Substitutions in a minibinder against a Paenibacillaceae NUDIX hydrolase

The starting design was a 66-residue, three-helix minibinder that lay with helices 1 and 3 against a NUDIX hydrolase from Paenibacillaceae. All structures were modeled, so every effect on binding is a prediction rather than a measurement.

Target sequence: MKYRDINNQKYHVLARGVILSDGNLLVAHCKGMDNTFLPGGHVEFKEGMRTTLSREIKEEFGQESIVGEYIGCVEADFELPTTYHQELNHLFRVELPHIDHSINPESQENHLEFYWIRMNDMEQHNLQPYPVREVIQRYFNKEEGPFWESTFEDR

Starting design: DDDDDEAEINQLERVLSALAESNDEKVAKKAKRLLKKLRKLAKSGKLSKEDLQVFEAFVFYYARYR

Co-folded model of the target and the binder:
């Protein structure tokens, strides 16, 4: 990667929604990318994570939501050609009182689409960051939390 | 790394094309300008590190976080 500058580094703190319906998970997809991700976004100053998540969900696909229990944290990193990124993803259970897996929510942002995937297909749909897949599966299986997973091997 | 550069440019172009259709008029207008610039610089082989940072910053925010 001849364009990469490792000194250009950024940290992100994010709230992500785990939205489950009958063994299906709601994911976001940015058109043109080959990955999916969980709905949500950056935690803003002076805004708690549950409020952040409720706000982001309404902005992204116009739905009222109930932000429930804390599931855990996924620590992740990745490299782009000229930047390095590190993330703390805080995962919460989220309920959508008015829709289920039979209806894909209509996106409020043209570059995004939202759809349901089966839990067994998270890898097939390239859900990122990848440690969320294990955390979501363990949560769905009723394992005792909270969970913590990471892309760092030395954790 | 020529393959990595081509793959990155193709991905940036795809996402900028989607953002050019944004309901947010300011986002769409900026995405259209960046898309034209990316295509011109990539075709000419004059794509600098500074140019990539601009494309990445704009695309990445919408592709991962919004």
């Amino acid at each position: 990667m001849k364009y990469r500058d490792i000194n250009n580094q950024k940290y992100h703190v994010l709230a992500r929604g785990v939205i489950l319906s009958d063994g299906n998970l709601l994911v976001a997809h940015c058109k043109g990318m080959d990955n999916t991700f969980l709905p949500g976004g950056h935690v803003e100053f002076k805004e708690g994570m549950r409020t952040t998540l409720s706000r982001e969900i309404k902005e992204e696909f116009g739905q009222e939501s109930i932000v429930g229990e804390y599931i855990g944290c996924v620590e992740a990193d990745f490299e782009l050609p000229t930047t390095y990124h590190q993330e703390l993803n805080h995962l919460f259970r989220v309920e959508l009182p008015h829709i289920d897996h039979s209806i894909n929510p209509e996106s409020q942002e043209n570059h995004l689409e939202f759809y349901w995937i089966r839990m067994n297909d998270m890898e097939q749909h390239n859900l990122q960051p990848y440690p969320v897949r294990e955390v979501i599966q363990r949560y769905f299986n009723k394992e005792e939390g909270p969970f913590w997973e990471s892309t760092f091997e030395d954790r | 790394d020529d393959d990595d550069d081509e793959a990155e440019i193709n991905q940036l172009e795809r996402v900028l094309s989607a953002l050019a259709e944004s309901n947010d008029e300011k986002v769409a207008k900026k995405a259209k300008r960046l898309l034209k610039k990316l295509r011109k610089l990539a075709k000419s082989g004059k794509l600098s590190k500074e140019d990539l940072q601009v494309f990445e910053a704009f695309v990445f925010y919408y592709a991962r976080y919004r």

Helix 1 and the following loop met the target loops at K31–M33 and N110–H111. Helix 3 ran from the target's P81–T82 turn across strands bearing H12, L14, H42, F78, H85 and E87. Each trial modified the best design so far, called the template, and was compared with it. All substitutions were in the binder.

Trial 1. R14P/L19P replaced two helix 1 residues: R14, hydrogen-bonded to the backbone of target G32, and L19, which rested against target H111. Predicted binding was reduced, and the variant could not be placed reliably. Proline lacks the amide hydrogen that a helix needs, so one or both substitutions probably distorted helix 1.

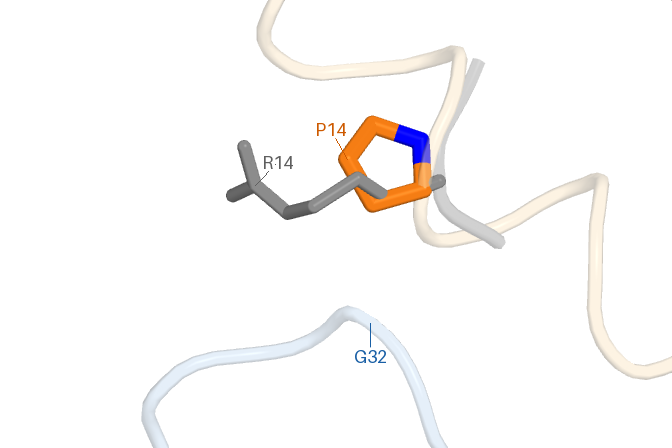
R14P is overlaid on the template's pose near target G32, with the old side chain gray, the new one orange and the target blue. Dashes in these pictures mark polar contacts in a single prediction; some don't hold up in repeat predictions, and the text doesn't count them.

Trial 2. R64F replaced a helix 3 arginine that touched target F78, formed a salt bridge with E87 and lay near the like-charged R16. Predicted binding was essentially unchanged. F64 contacted target M33 and F78, and its backbone hydrogen-bonded to R16. Nonpolar contact and relief of repulsion may have offset the lost salt bridge.

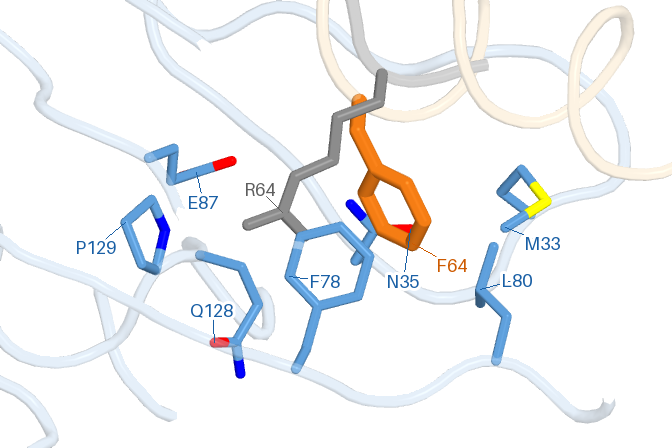
R64F is shown among target residues including M33, F78 and E87.

Trial 3. E56M/A57E altered neighbors in helix 3. Binder E56 had touched target P81 and hydrogen-bonded to T82, while A57 had no steady contact. Predicted affinity rose sharply, and the variant became the template. In a shifted pose, M56 still met P81, while E57 lay against target L80, T82 and T83 and hydrogen-bonded to both threonines and the T82 backbone. Binder Q53, F60 and Y61 gained contacts with target P81, M33 and H85, respectively, as helix 1 lost several. A carboxylate at 57 probably suited the turn's hydrogen-bond donors, although this trial did not separate the two substitutions.

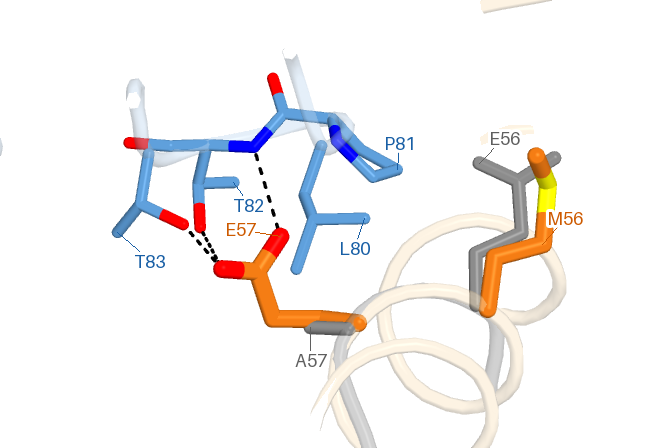
E56M/A57E is shown beside target L80–T83, with the old binder overlaid on the new pose.

Trial 4. Q11S shortened a helix 1 residue that only grazed target G32, M33 and D34. The variant scored far below the template. S11 still brushed G32 and M33, and so small a change in contacts did not explain the result.

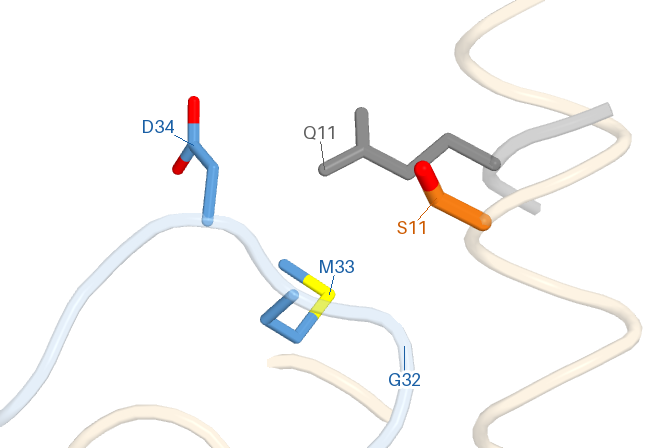
Q11S is shown with target G32, M33 and D34.

Trial 5. E57A/F58L replaced the glutamate bonded to target T82 and T83 and its helix 3 neighbor, which had no steady target contact. The pair was predicted to be highly damaging, and no reliable pose emerged. Loss of the carboxylate was a likely cause, though F58 may also have supported the binder's fold.

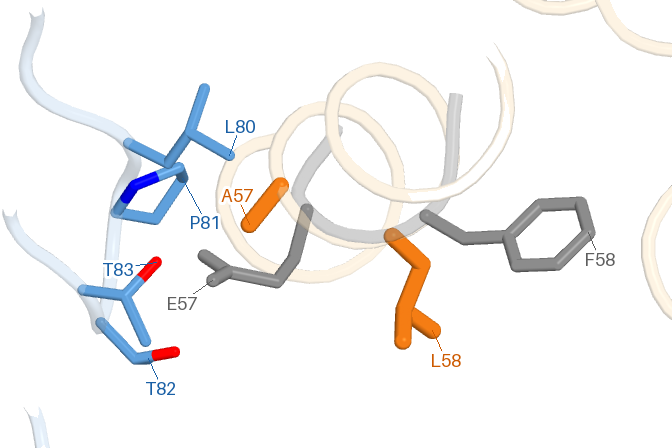
E57A/F58L is overlaid on the template's pose beside target L80–T83.

Trial 6. E57A/F58E again changed the glutamate at the target's turn, this time placing an acid at the adjacent, noncontacting position. Predicted affinity fell steeply. A57 merely skimmed target L80, P81 and T82, and E58 found no steady partner. An acid one position along, facing another way on the helix, apparently could not stand in for E57.

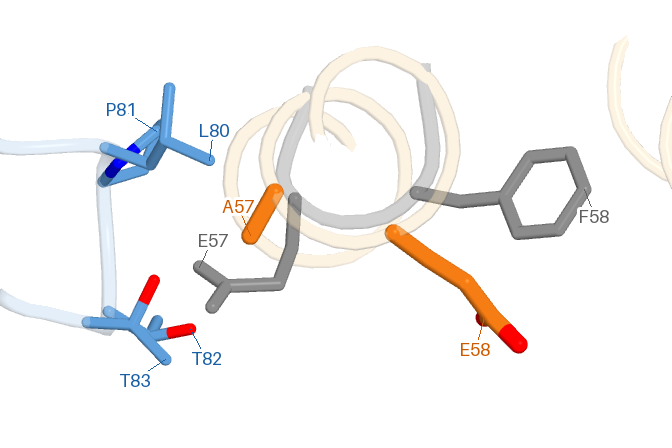
E57A/F58E is shown beside target L80–T83.

Trial 7. V54E put a charge at a helix 3 position with no lasting target contact. It was predicted to be tolerated, scoring about level with the template, which was retained. E54 also stayed clear of the target. Binder N23 lost its hydrogen bond to target N110, and E57 lost its contacts with target L80 and the T82 backbone. Either these were dispensable, or new contacts with target M33, P81 and N110 compensated.

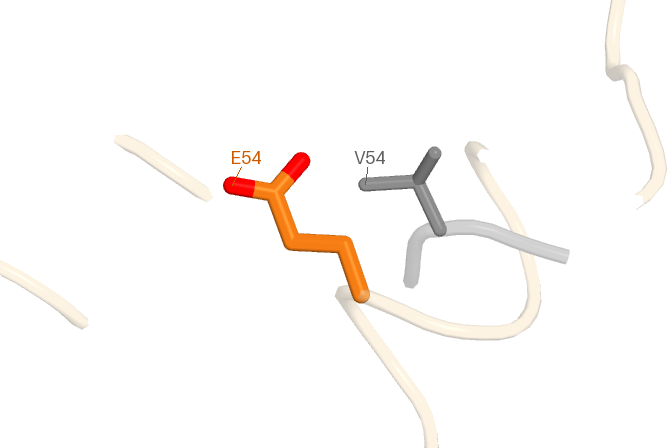
V54E is shown with no target residue close enough to draw.

Trial 8. N23A removed an amide, in the loop after helix 1, that hydrogen-bonded to target N110 and the backbone of Q108. Predicted binding was greatly reduced. A23 hardly reached target Q108 and E109, binder A18 lost contact with target K31, and binder E21 settled against N110. The asparagine probably helped to position this end of the binder.

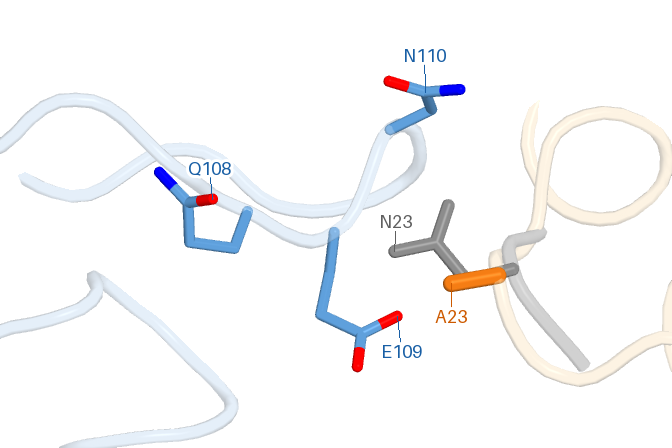
N23A is shown with target Q108, E109 and N110.

Trial 9. D5K reversed a charge early in helix 1, where the template made no steady target contact. Predicted affinity stayed about the same, and the substitution was not kept. K5 had no partner either, which suggested that charge mattered little there.

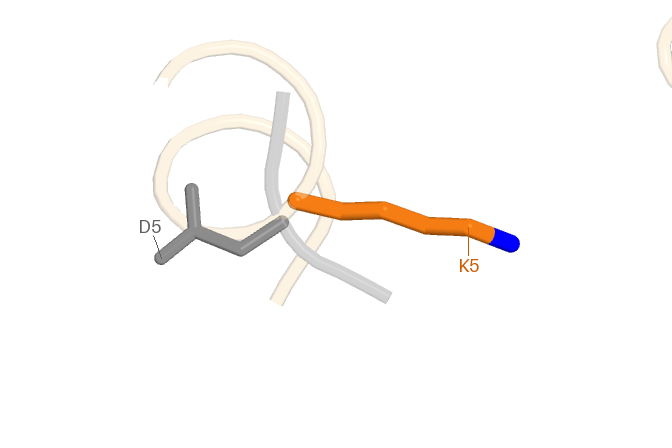
D5K is shown without any nearby target residue.

Trial 10. N23H put an imidazole in place of the amide that bridged target Q108 and N110. This was expected to hurt binding severely. H23 kept the bond to the Q108 backbone but not to N110, and binder A18 and E21 changed contacts as in trial 8. Since trial 7 had lost the N110 bond without penalty, the overall fit of asparagine probably mattered more than that single bond.

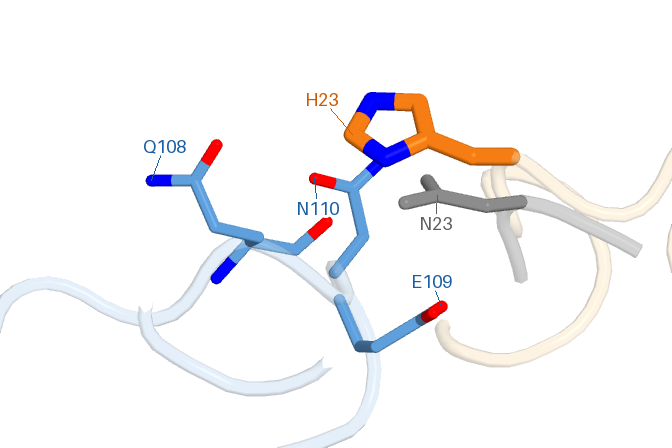
N23H is shown beside target Q108, E109 and N110.

Trial 11. R66N changed the binder's last residue, whose only steady contact in the template was a hydrogen bond from its backbone to target H111. Predicted binding was greatly improved, and the variant became the template. N66 made the same bond, so the contacts did not explain the gain. Shedding a long, flexible, charged side chain with no steady target partner was one possible reason.

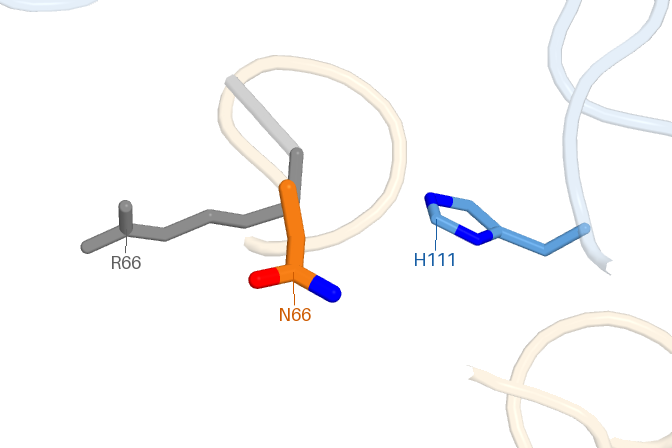
R66N is shown with target H111.

Trial 12. S22L/N66T altered two loop residues near target H111: S22 grazed it, and N66 bonded to it through the backbone. The variant scored below the template. L22 now leaned on H111 and T66 added a side-chain hydrogen bond to it, but binder Y65 lost contact with target F78. The added contacts may have displaced the end of helix 3, though neither substitution was tested alone.

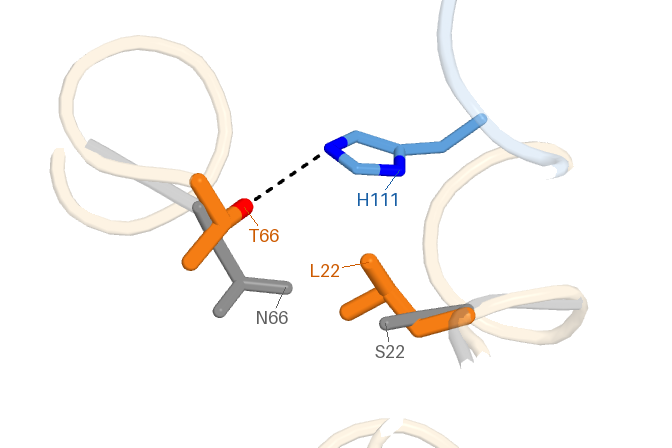
S22L/N66T is shown around target H111.

Trial 13. E57A/N66H replaced the glutamate bonded to the side chains and backbones of target T82 and T83, along with the terminal residue bonded to target H111. Predicted affinity fell. H66 preserved the backbone bond, whereas A57 only brushed target L80 and P81, making the lost carboxylate the likelier cause.

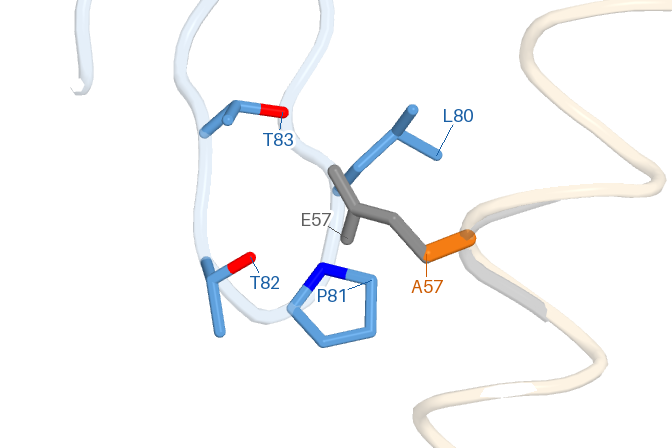
E57A is shown beside target L80–T83.

Trial 14. Y65H changed a helix 3 tyrosine that nestled among target H12, L14, H42 and F78 and hydrogen-bonded to E87. The substitution was predicted to be strongly damaging. H65 kept those partners and added a backbone bond to target R16. However, binder R64 lost its salt bridge to E87, and N66 traded target H111 for F37 and E60. The longer tyrosine probably held the binder's C-terminus in a more favorable arrangement.

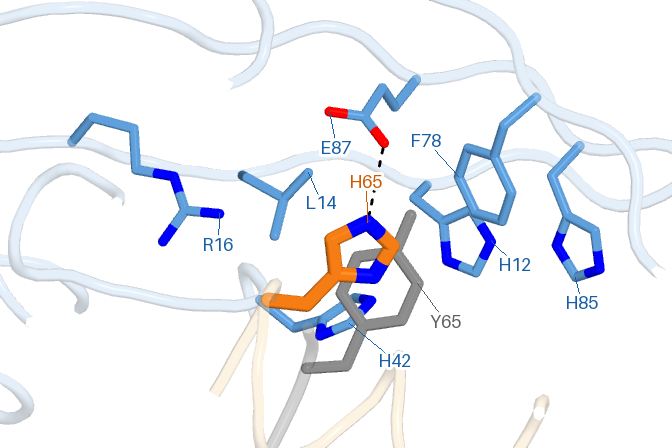
Y65H is shown among target H12, L14, R16, H42, F78, H85 and E87.

Trial 15. S44K/E57L changed a helix 2 serine with no steady target contact and the glutamate that engaged target L80, T82 and T83. Predicted binding was much reduced. K44 made no contact, and L57 retained only L80. Binder F60 and Y61 also parted from target M33 and H85. Leucine's inability to hydrogen-bond through its side chain was the likely cause.

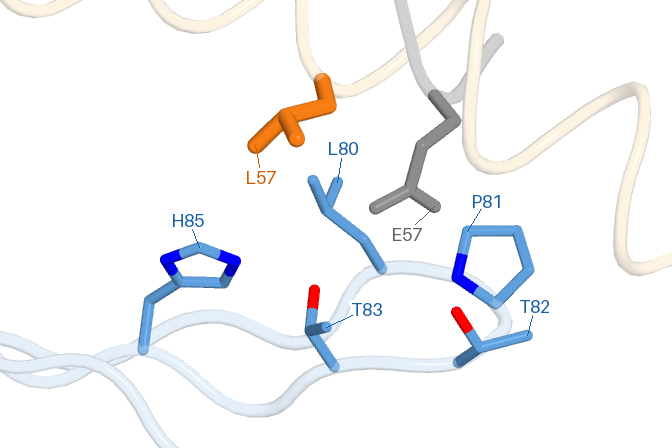
E57L is shown with target L80–T83 and H85.

Trial 16. L19F/Y65R enlarged the leucine against target H111 and replaced the tyrosine bonded to target E87. The variant scored far below the template and had no dependable pose. Arginine may have fitted the tyrosine's largely aromatic site poorly, or phenylalanine may have crowded H111.

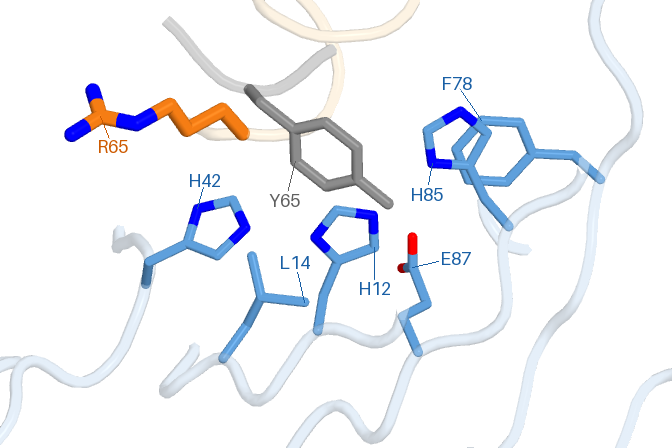
Y65R is shown with target H12, L14, H42, F78, H85 and E87.

Trial 17. S44K alone changed the noncontacting serine of helix 2. Predicted binding was about unchanged, and the template was retained. K44 remained off the interface, which pointed to E57L as the source of the loss in trial 15.

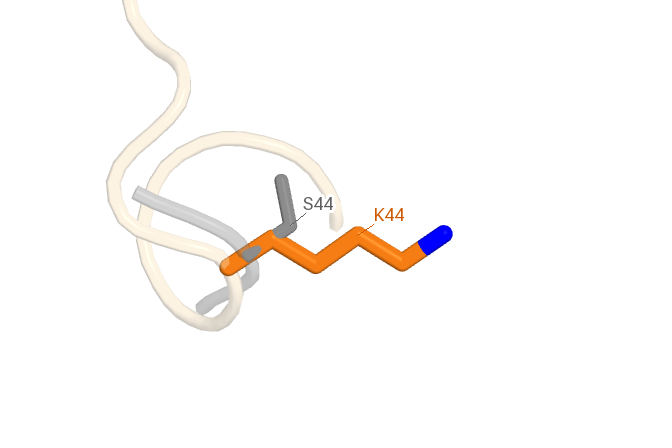
S44K is shown with no target residue in drawing range.

Trial 18. Q53M replaced a helix 3 glutamine lying against target P81. It was expected neither to help nor to hurt appreciably and was not carried forward. M53 made the same contact, suggesting that the proline accepted a side chain of this length with or without an amide.

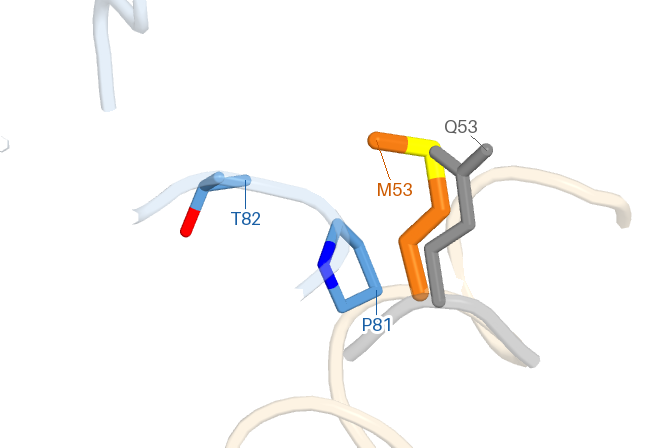
Q53M is shown beside target P81 and T82.

Trial 19. E57L alone put a nonpolar side chain in place of the glutamate bonded to target T82 and T83. Predicted affinity fell sharply. L57 touched only target L80, and the pose shifted, separating binder A18 from target H111 and binder F60 from target M33. Nonpolar contact apparently could not replace the carboxylate's hydrogen bonds.

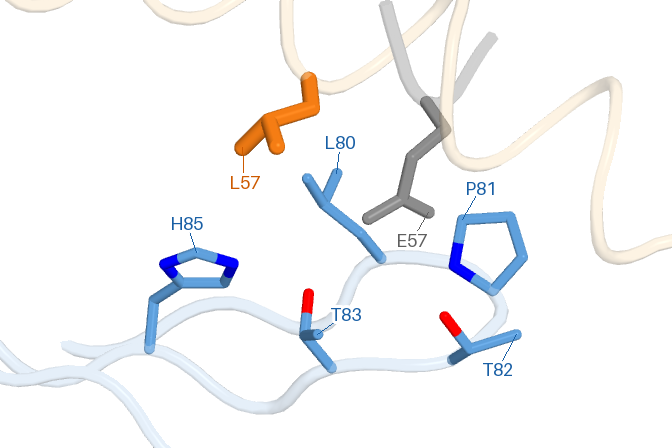
E57L is shown beside target L80–T83 and H85.

The best design was that of trial 11, carrying E56M/A57E/R66N. It scored far above the starting design, and its interface was predicted with confidence.

Final design: DDDDDEAEINQLERVLSALAESNDEKVAKKAKRLLKKLRKLAKSGKLSKEDLQVFMEFVFYYARYN

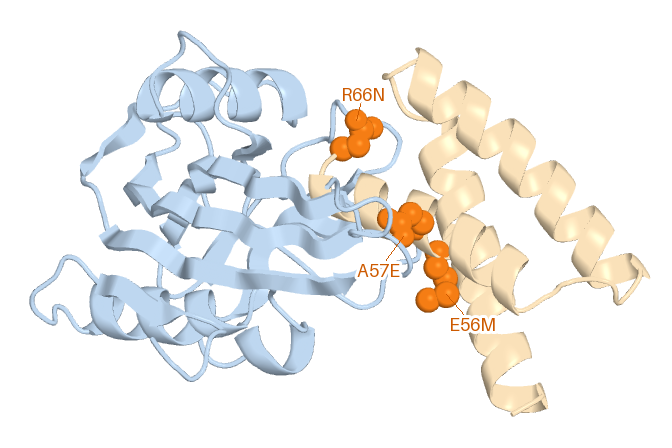
The final complex is shown with the target pale blue, the binder pale orange and the side chains that differ from the start as orange spheres.

Against this target, the predictions favored three anchors on the binder: glutamate at 57 to hydrogen-bond with target T82 and T83, asparagine at 23 to fit the target's Q108–N110 loop, and tyrosine at 65 to lie among target H12, L14, H42 and F78 while reaching E87. They also preferred glutamine to serine at 11 and asparagine to arginine at 66, for reasons the contacts left unclear. Binder V15, A18, L19, M56, F60, Y61 and A63 supplied largely nonpolar contacts, though none was varied alone. Positions 5, 44, 53, 54 and 64 each tolerated the one substitution tried. The predictions disfavored prolines in helix 1, nonpolar residues at 57, histidine at 23 or 65, and the paired changes that added contacts around target H111.